Mutating a minibinder against a PqqD family protein

The target is a PqqD family protein from Gammaproteobacteria.

Target sequence: MDKTQYFYRTAIFTRKDNQVSLVDIEKPDDTTPMEDWMAIVVSLADGRHTVNELIAYMGSQYRSAPQELEDTLHSVLERLQEGKIVQLSEQAVELPYYLAEPIESLDIEKAKKLIKEDGYIHH

Starting binder sequence: NFLEEYEIFREALEILKKERIDGKDRKLYFEKVKEILKNKGVKKNSKRYKFIIDMFKFQYFFEYEKLN

The two are predicted to dock like this:
């Protein structure tokens, strides 16, 4: 994985009561709550951070970063990319409205309209 | 599908908590994880298995090796 690439989310998320979850805007009751480490990955996936910056942030959480951390992170990011939860880009990315902030911060009707116009599909 | 794999991960994590496997013994922790995945029908050497194991590596790092 090219660590100088930016990573950005391609899945809609919620942040309610400090719980980050993945959600389909058309099925708001069907959420996937995220453990804290995944919540960090999703939160930093704003299109303005590189994979190197994610590794550095995760490593800073430890007095001495585990040697496996980078390889494990690459593996998780590859699977998230296969699952259409994140994508990689050589350039910083400006996220669509409905991906830029958690669903609670959105005008839901505006978000649904833009989703339809863009052809975004929940995976 | 990622969501199905993530739900399996969360179910396995809840089983670890119910059985009071707390990560003091890393080898035991991962032996138990592998046993749970086998019991749930996740095939060893599958992409699903590897992804769930990698999620448990992050969970372990975050819960037991992170600075408070």
């Amino acid at each position: 994985m090219d660590k100088t690439q930016y990573f950005y989310r391609t899945a809609i998320f919620t942040r309610k009561d400090n719980q980050v979850s993945l959600v389909d805007i058309e099925k708001p009751d069907d959420t996937t709550p995220m453990e804290d480490w995944m919540a960090i990955v999703v939160s930093l996936a704003d299109g303005r951070h590189t994979v190197n910056e994610l590794i550095a942030y995760m490593g800073s959480q430890y007095r001495s970063a585990p040697q496996e951390l980078e390889d494990t992170l690459h593996s998780v990011l590859e699977r998230l990319q296969e699952g259409k939860i994140v994508q990689l880009s050589e350039q910083a990315v400006e996220l669509p409205y409905y991906l830029a902030e958690p669903i609670e911060s959105l005008d839901i009707e505006k978000a649904k309209k833009l989703i339809k116009e863009d052809g975004y599909i929940h995976h | 599908n990622f969501l199905e794999e993530y739900e399996i991960f969360r179910e396995a994590l809840e089983i670890l908590k119910k059985e009071r496997i707390d990560g003091k013994d890393r080898k035991l922790y991962f032996e138990k994880v592998k046993e749970i995945l086998k019991n749930k029908g996740v095939k060893k050497n599958s992409k699903r298995y590897k992804f769930i194991i990698d999620m448990f590596k992050f969970q372990y790092f975050f819960e037991y090796e992170k600075l408070n």

All structures and binding effects described here are computed, and would need experiments to confirm them.

The first mutant is F9W/F61L. In the starting binder, which serves as the parent, Phe9 on helix 1 lies against target Glu35 and Trp37, and Phe61 on helix 3 against target Tyr62 and Leu69. Computed binding goes down, so the parent stays. Trp9 finds no new partners, while Leu61 keeps a backbone hydrogen bond to target Tyr62 but shifts its side chain toward target Pro66 and Glu68. Lost aromatic packing may be the cost, though the two mutations cannot be separated.

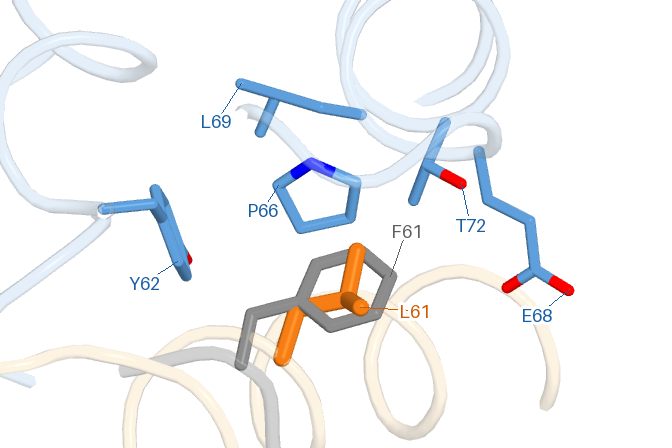
F61L beside target Tyr62, Pro66, Glu68 and Leu69, with the old side chain gray, the new one orange and target residues blue. Here and below, any dashes link polar atoms that lie close in one sampled model; the text goes by what most predictions agree on, which may be fewer bonds.

Y6L/R10M/L13R alters one face of helix 1. Binder Tyr6 rests on target Thr32 and Met34 and hydrogen-bonds to the Glu35 backbone, while binder Arg10 and Leu13 touch target Pro33 and Glu35, respectively. The mutant comes out far behind in the prediction and is dropped. It cannot be placed reliably on the target, so there are no new contacts to read. This face may help hold the binder in position.

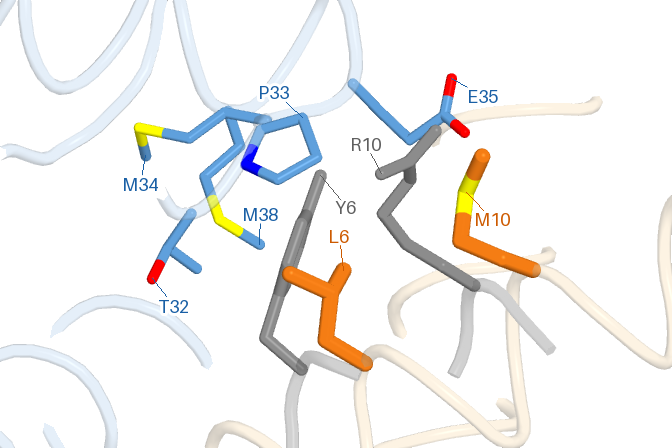
Y6L and R10M near the target stretch from Thr32 to Glu35.

F58L changes a helix 3 residue surrounded by target Trp37, Leu69, Thr72, Leu73 and Val76. It is predicted to improve binding, and this mutant becomes the parent. Binder Leu58 keeps all those neighbors except Leu69. The gain comes without added contacts, so perhaps a smaller aliphatic side chain fits this hydrophobic patch more comfortably than a rigid ring.

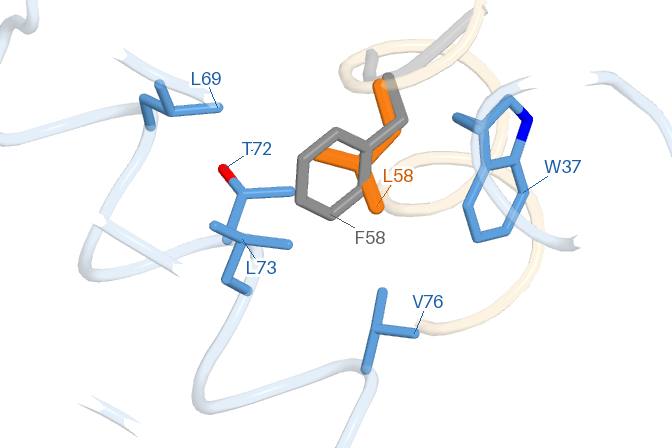
F58L among target Trp37, Leu69, Thr72, Leu73 and Val76.

A helical turn away, M55L replaces a methionine that leans on target Trp37. Computed binding holds level, and the mutation is not kept. Leu55 reaches target Val76 as well, but binder Phe9 and Gln59 lose their packing against Trp37, and Gln59 loses its hydrogen bond to target Glu35. The gain and losses may cancel.

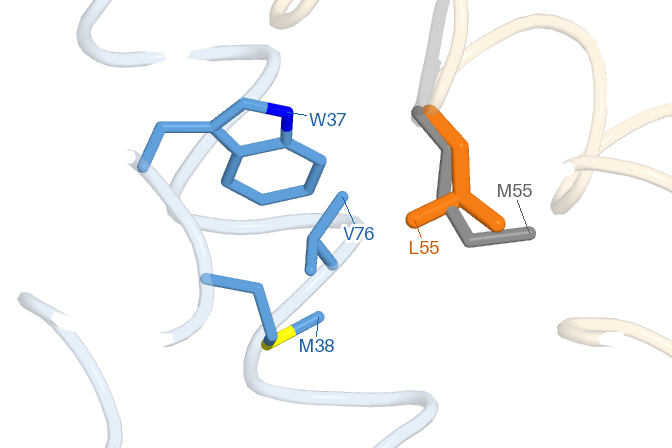
M55L next to target Trp37, Met38 and Val76.

F2L/L58F changes binder Phe2, which touches target Leu22, Met38, Leu80 and Ile85, and binder Leu58, in the patch beside target Trp37. The pair comes out behind in the prediction and is discarded. Phe58 regains target Leu69, while Leu2 trades target Leu22 and Met38 for Arg79 and Gly83. Undoing the favorable F58L could account for the decline, leaving the effect of F2L uncertain.

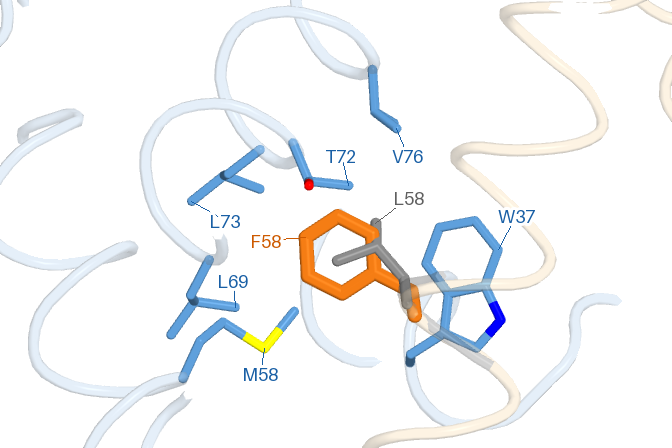
L58F with target Trp37, Met58, Leu69 and Val76 around it.

Next comes D54K/F61V/E65D. Binder Asp54 touches target Thr72 and hydrogen-bonds to Ser75, binder Phe61 covers target Tyr62, Glu68 and Leu69, and Glu65, in the binder's tail, only grazes target Gln61 and Tyr62. Together the mutations are predicted to impair binding, and none is retained. Lys54 keeps the Ser75 bond, and Asp65 gains a salt bridge to target Arg63 and hydrogen bonds to Arg63 and Ser64, but Val61 no longer reaches Glu68 or Leu69. The new polar contacts may not make up for thinner packing along helix 3.

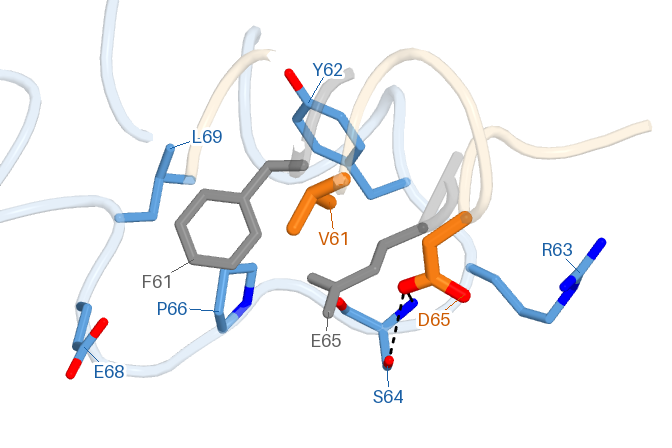
F61V and E65D near target Tyr62, Arg63, Ser64 and Leu69.

Y6Q/E65Q puts glutamine in place of binder Tyr6, seated on target Thr32 and Met34, and of the loosely engaged binder Glu65. Computed binding goes down sharply, and the parent stands. Gln65 settles against target Tyr62, but Gln6 makes only faint contact and lacks the hydrogen bond to the target's Glu35 backbone. Losing the tyrosine is the likelier cause, since glutamine offers polar groups without a broad ring to pack with.

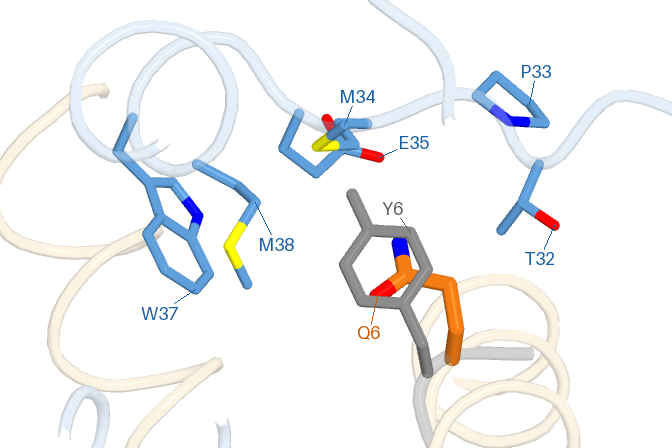
Y6Q alongside target Thr32, Pro33, Met34 and Glu35.

In L13A/R26K, the residues replaced are binder Leu13, which touches target Glu35, and Arg26 on helix 2, which forms a salt bridge with target Glu68. The prediction puts this mutant behind, so it is set aside. Neither new residue holds a steady contact with the target. Both are shorter and may simply fail to reach, even though lysine preserves the positive charge.

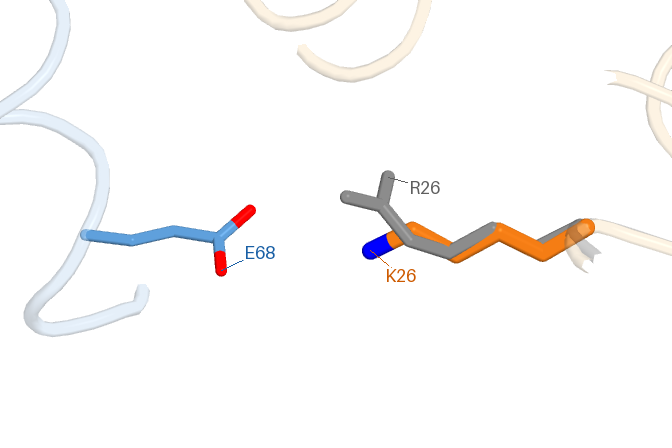
R26K and target Glu68.

E7K reverses the charge of a helix 1 residue that just brushes target Thr32. Predicted binding is essentially unchanged, and Glu7 stays. Lys7 has no lasting partner on the target, although binder Arg10 gains a salt bridge to target Glu35. Position 7 seems too peripheral for its charge to matter much.

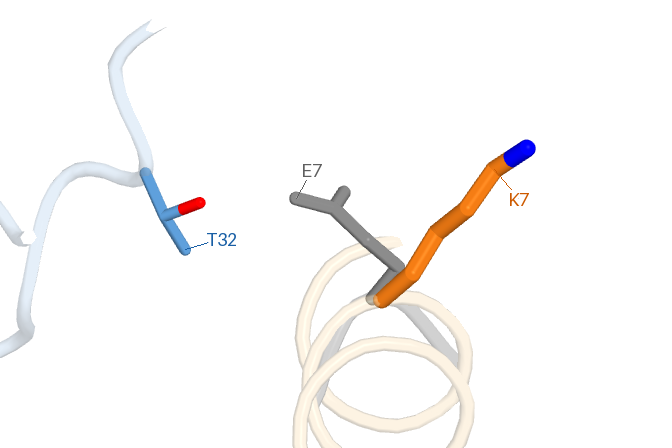
E7K near target Thr32.

E65F places an aromatic ring in the tail, where the parent's glutamate skims target Gln61 and Tyr62. The mutant ties with the parent in the prediction and is not adopted. Phe65 lies against target Tyr62 and Pro66, but the salt bridge from binder Lys57 to target Glu68 disappears, possibly offsetting the extra packing.

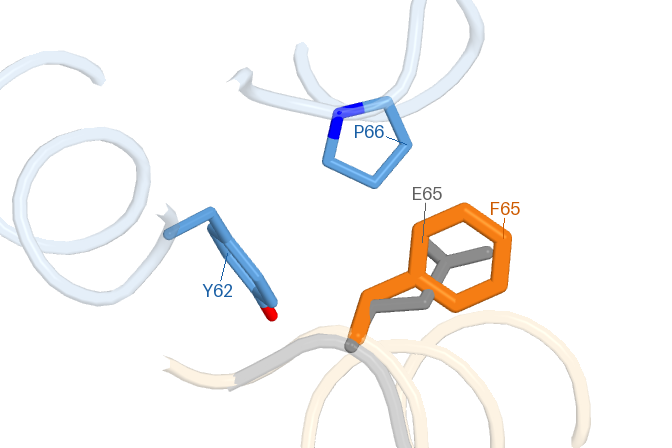
E65F beside target Tyr62 and Pro66.

F51D/Q59H/F61R runs along helix 3. Binder Phe51 contacts target Val76 and Arg79, Gln59 hydrogen-bonds to target Glu35 and Trp37, and Phe61 sits on target Tyr62, Glu68 and Leu69. The combination is predicted to impair binding severely and is rejected. Asp51 and Arg61 form salt bridges with target Arg79 and Glu68, respectively, but give up Val76 and Tyr62, and His59 loses the hydrogen bonds. Charged groups pay a price for leaving water, so salt bridges are probably poor substitutes for aromatic packing here.

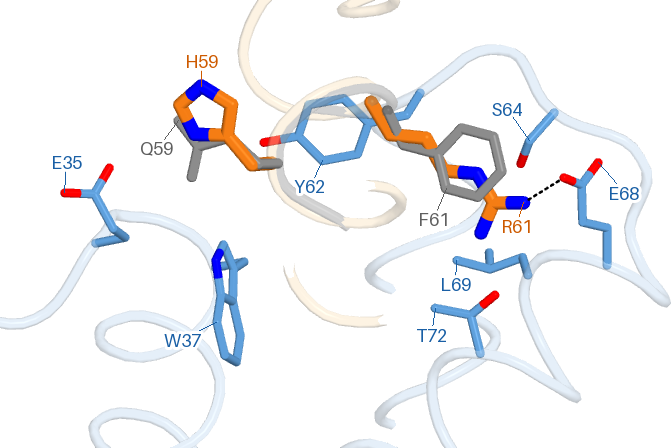
F61R and Q59H with target Glu35, Trp37, Tyr62 and Glu68.

M55L/F62W again replaces binder Met55, beside target Trp37, and enlarges binder Phe62, which touches target Asp36, Trp37, Ile40 and Tyr62. Computed binding goes up, and both mutations pass into the parent. Leu55 adds target Val76 as before. Trp62 keeps Asp36, Trp37 and Ile40, and exchanges Tyr62 for target Met58 and Gln61. Because M55L alone was neutral in the same parent, the gain probably depends on tryptophan, whose larger ring can span more of this surface.

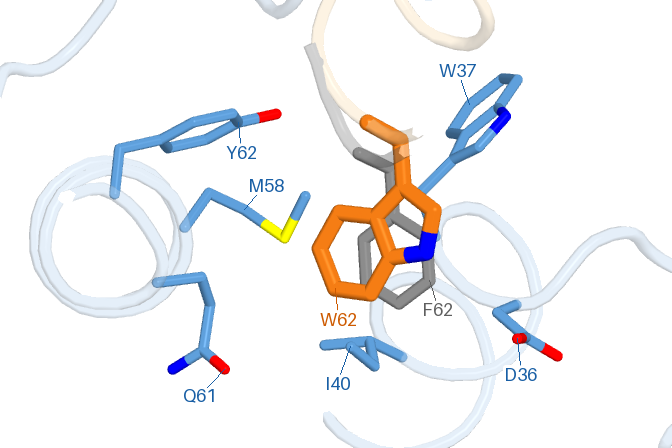
F62W among target Asp36, Trp37, Ile40, Met58 and Gln61.

K47R/E65L/K66P involves helix 3 and the tail. Binder Lys47 hardly reaches target Glu82, Glu65 now rests on target Tyr62 and Pro66, and Lys66 lies along target Gln61 and Tyr62. This mutant comes out ahead in the prediction and takes over as parent. Arg47 forms a salt bridge with Glu82, Leu65 keeps its predecessor's partners, and the binder's new Pro66 meets target Arg63 through packing and a backbone hydrogen bond. Binder Leu67 and Asn68 also gain contacts. Proline restricts the backbone and may hold the tail in a useful shape, though no mutation here is tested alone.

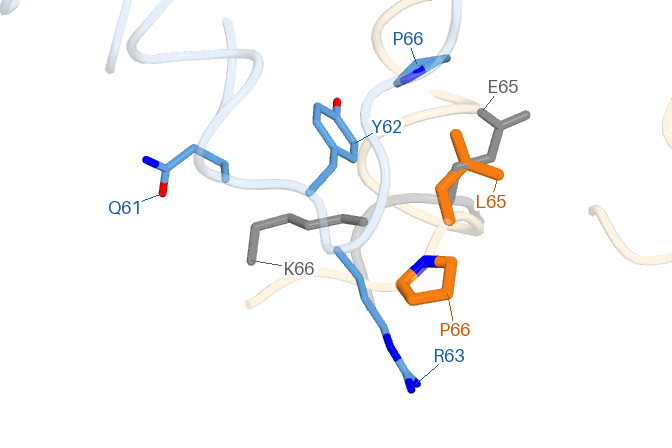
E65L and K66P beside target Gln61, Tyr62, Arg63 and Pro66.

R47V removes the binder arginine that pairs with target Glu82. Computed binding scarcely moves, and the parent keeps Arg47. Val47 touches target Arg79 instead, while binder Phe2 and Tyr6 pick up target Met34 and Met38, respectively. The salt bridge appears replaceable, which suggests that the tail mattered more in the preceding gain.

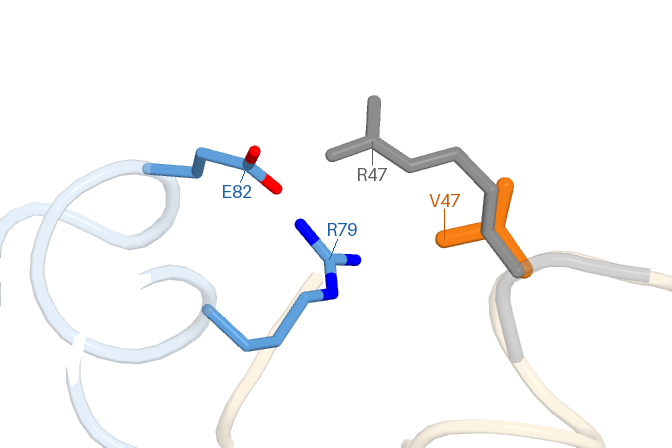
R47V near target Arg79 and Glu82.

L3A/L55Y/L58I replaces three binder leucines: Leu3 on target Thr32, Leu55 on target Trp37 and Val76, and Leu58 on target Trp37, Thr72, Leu73 and Val76. The prediction is a draw, so the leucines remain. Ala3 nearly lets go of Thr32, Tyr55 keeps the same partners, and Ile58 loses Val76. New packing of binder Phe2 and Glu5 against target Arg79 may compensate.

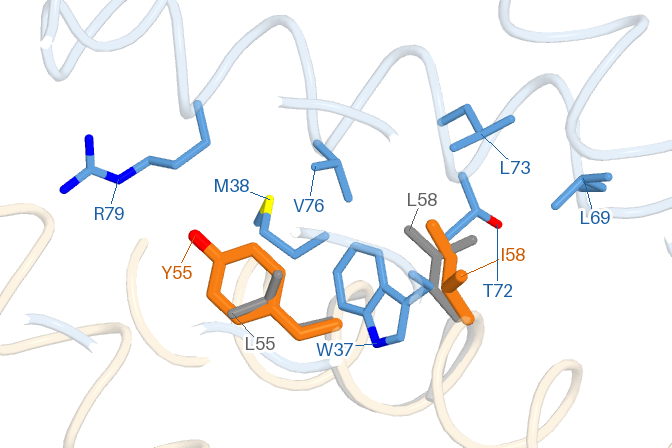
L58I and L55Y facing target Trp37, Thr72, Leu73 and Val76.

N68D changes the binder's C-terminal residue, which hydrogen-bonds to the backbone of target Ser60, Gln61 and Tyr62. There is little effect on predicted binding, and Asn68 is retained. Asp68 keeps only the backbone-to-backbone bond with Gln61, as expected for a side chain without an amide donor. The lost bonds may be worth little at a chain end, where water can replace them.

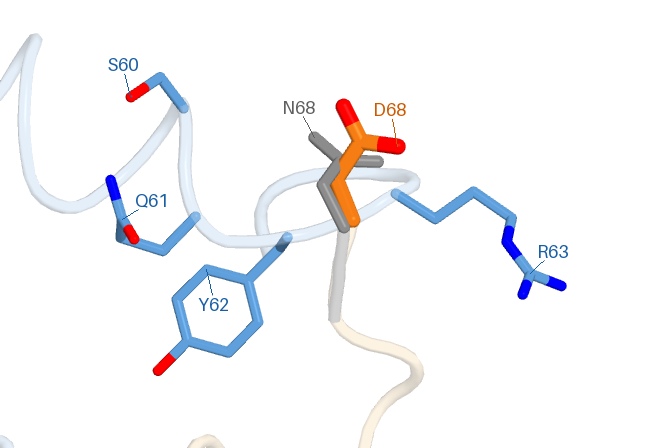
N68D by the target loop from Ser60 to Arg63.

L13M/R26M returns to binder Leu13, against target Glu35, and binder Arg26, paired with target Glu68. Computed binding stays about the same, as does the parent's place in the lead. Neither methionine makes a steady target contact. The same contacts vanished with L13A/R26K, so their loss alone does not explain that earlier decline; the different side chains or the newer parent may matter.

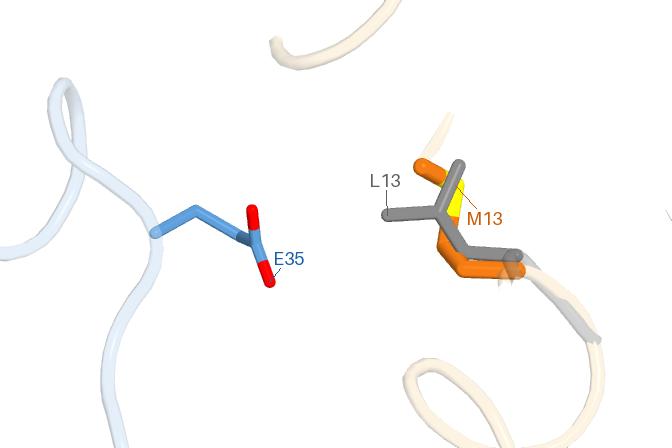
L13M near target Glu35.

F9Y adds a hydroxyl to binder Phe9, which in this parent touches only target Glu35. The mutant is predicted to bind about as well as the parent and is not carried forward. Tyr9 rests on the same residue with no new hydrogen bond to the target, so the hydroxyl seems to add little.

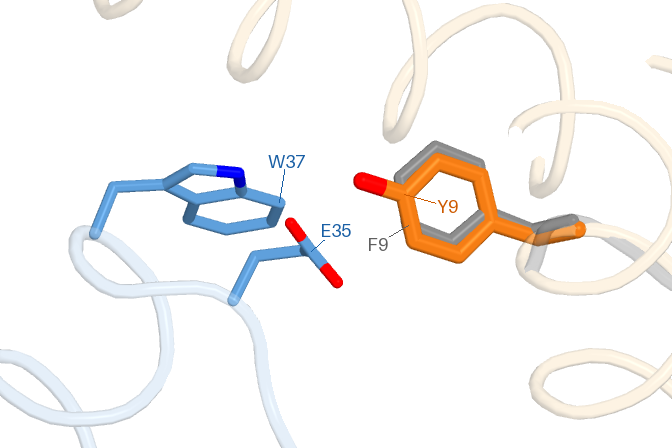
F9Y beside target Glu35 and Trp37.

L3I/D54M alters binder Leu3, on target Thr32, and binder Asp54, which touches target Thr72 and hydrogen-bonds to Ser75. Computed binding goes neither clearly up nor down, leaving the parent in place. Ile3 keeps Thr32, and Met54 lies against Thr72 and Ser75, apparently trading a hydrogen bond for packing of similar value.

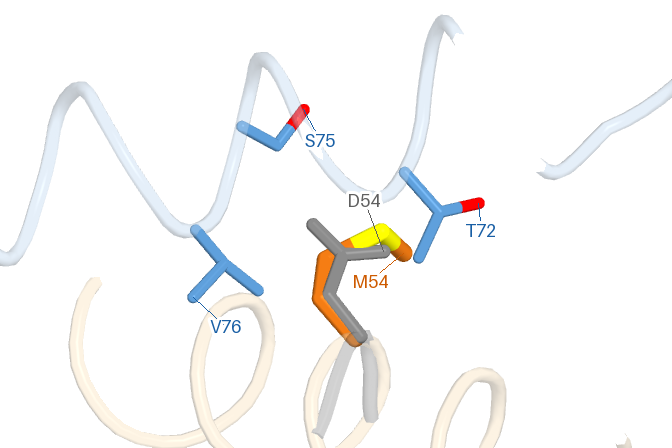
D54M with target Thr72, Ser75 and Val76.

The best design overall carries K47R/M55L/F58L/F62W/E65L/K66P. It comes out far ahead of the starting binder in the prediction, with a confidently modelled interface.

Its sequence is: NFLEEYEIFREALEILKKERIDGKDRKLYFEKVKEILKNKGVKKNSRRYKFIIDLFKLQYFWEYLPLN

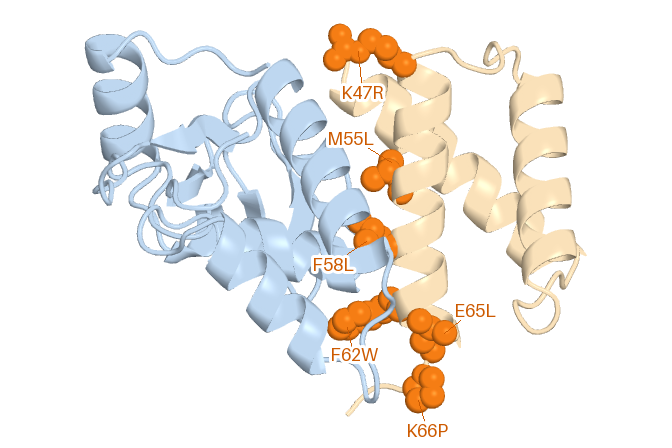
The final complex, with the target pale blue, the binder pale orange and side chains that differ from the start as orange spheres.

Against this target, the predictions favor a hydrophobic face on binder helix 3, laid over target Trp37 and the helix bearing Leu69, Leu73 and Val76. Binder position 58 prefers leucine to phenylalanine, position 62 favors tryptophan, at least alongside Leu55, and position 55 accepts several hydrophobic side chains. The predictions also favor keeping binder Tyr6 against target Thr32 to Glu35, Phe61 against target Tyr62 and Leu69, Phe51 on target Val76, and Gln59 hydrogen-bonded to target Trp37, although each was changed only in combination. In the binder's tail, they favor Leu65 and Pro66, introduced together with Arg47, with the backbone bonded to the target loop around Gln61 to Arg63.

Binder positions 3, 7, 47 and 68 look tolerant of the substitutions tried. What the predictions discourage is replacing the rings at binder positions 6, 51 and 61 with smaller or charged side chains, even when new salt bridges form, and shortening Leu13 and Arg26 together to alanine and lysine.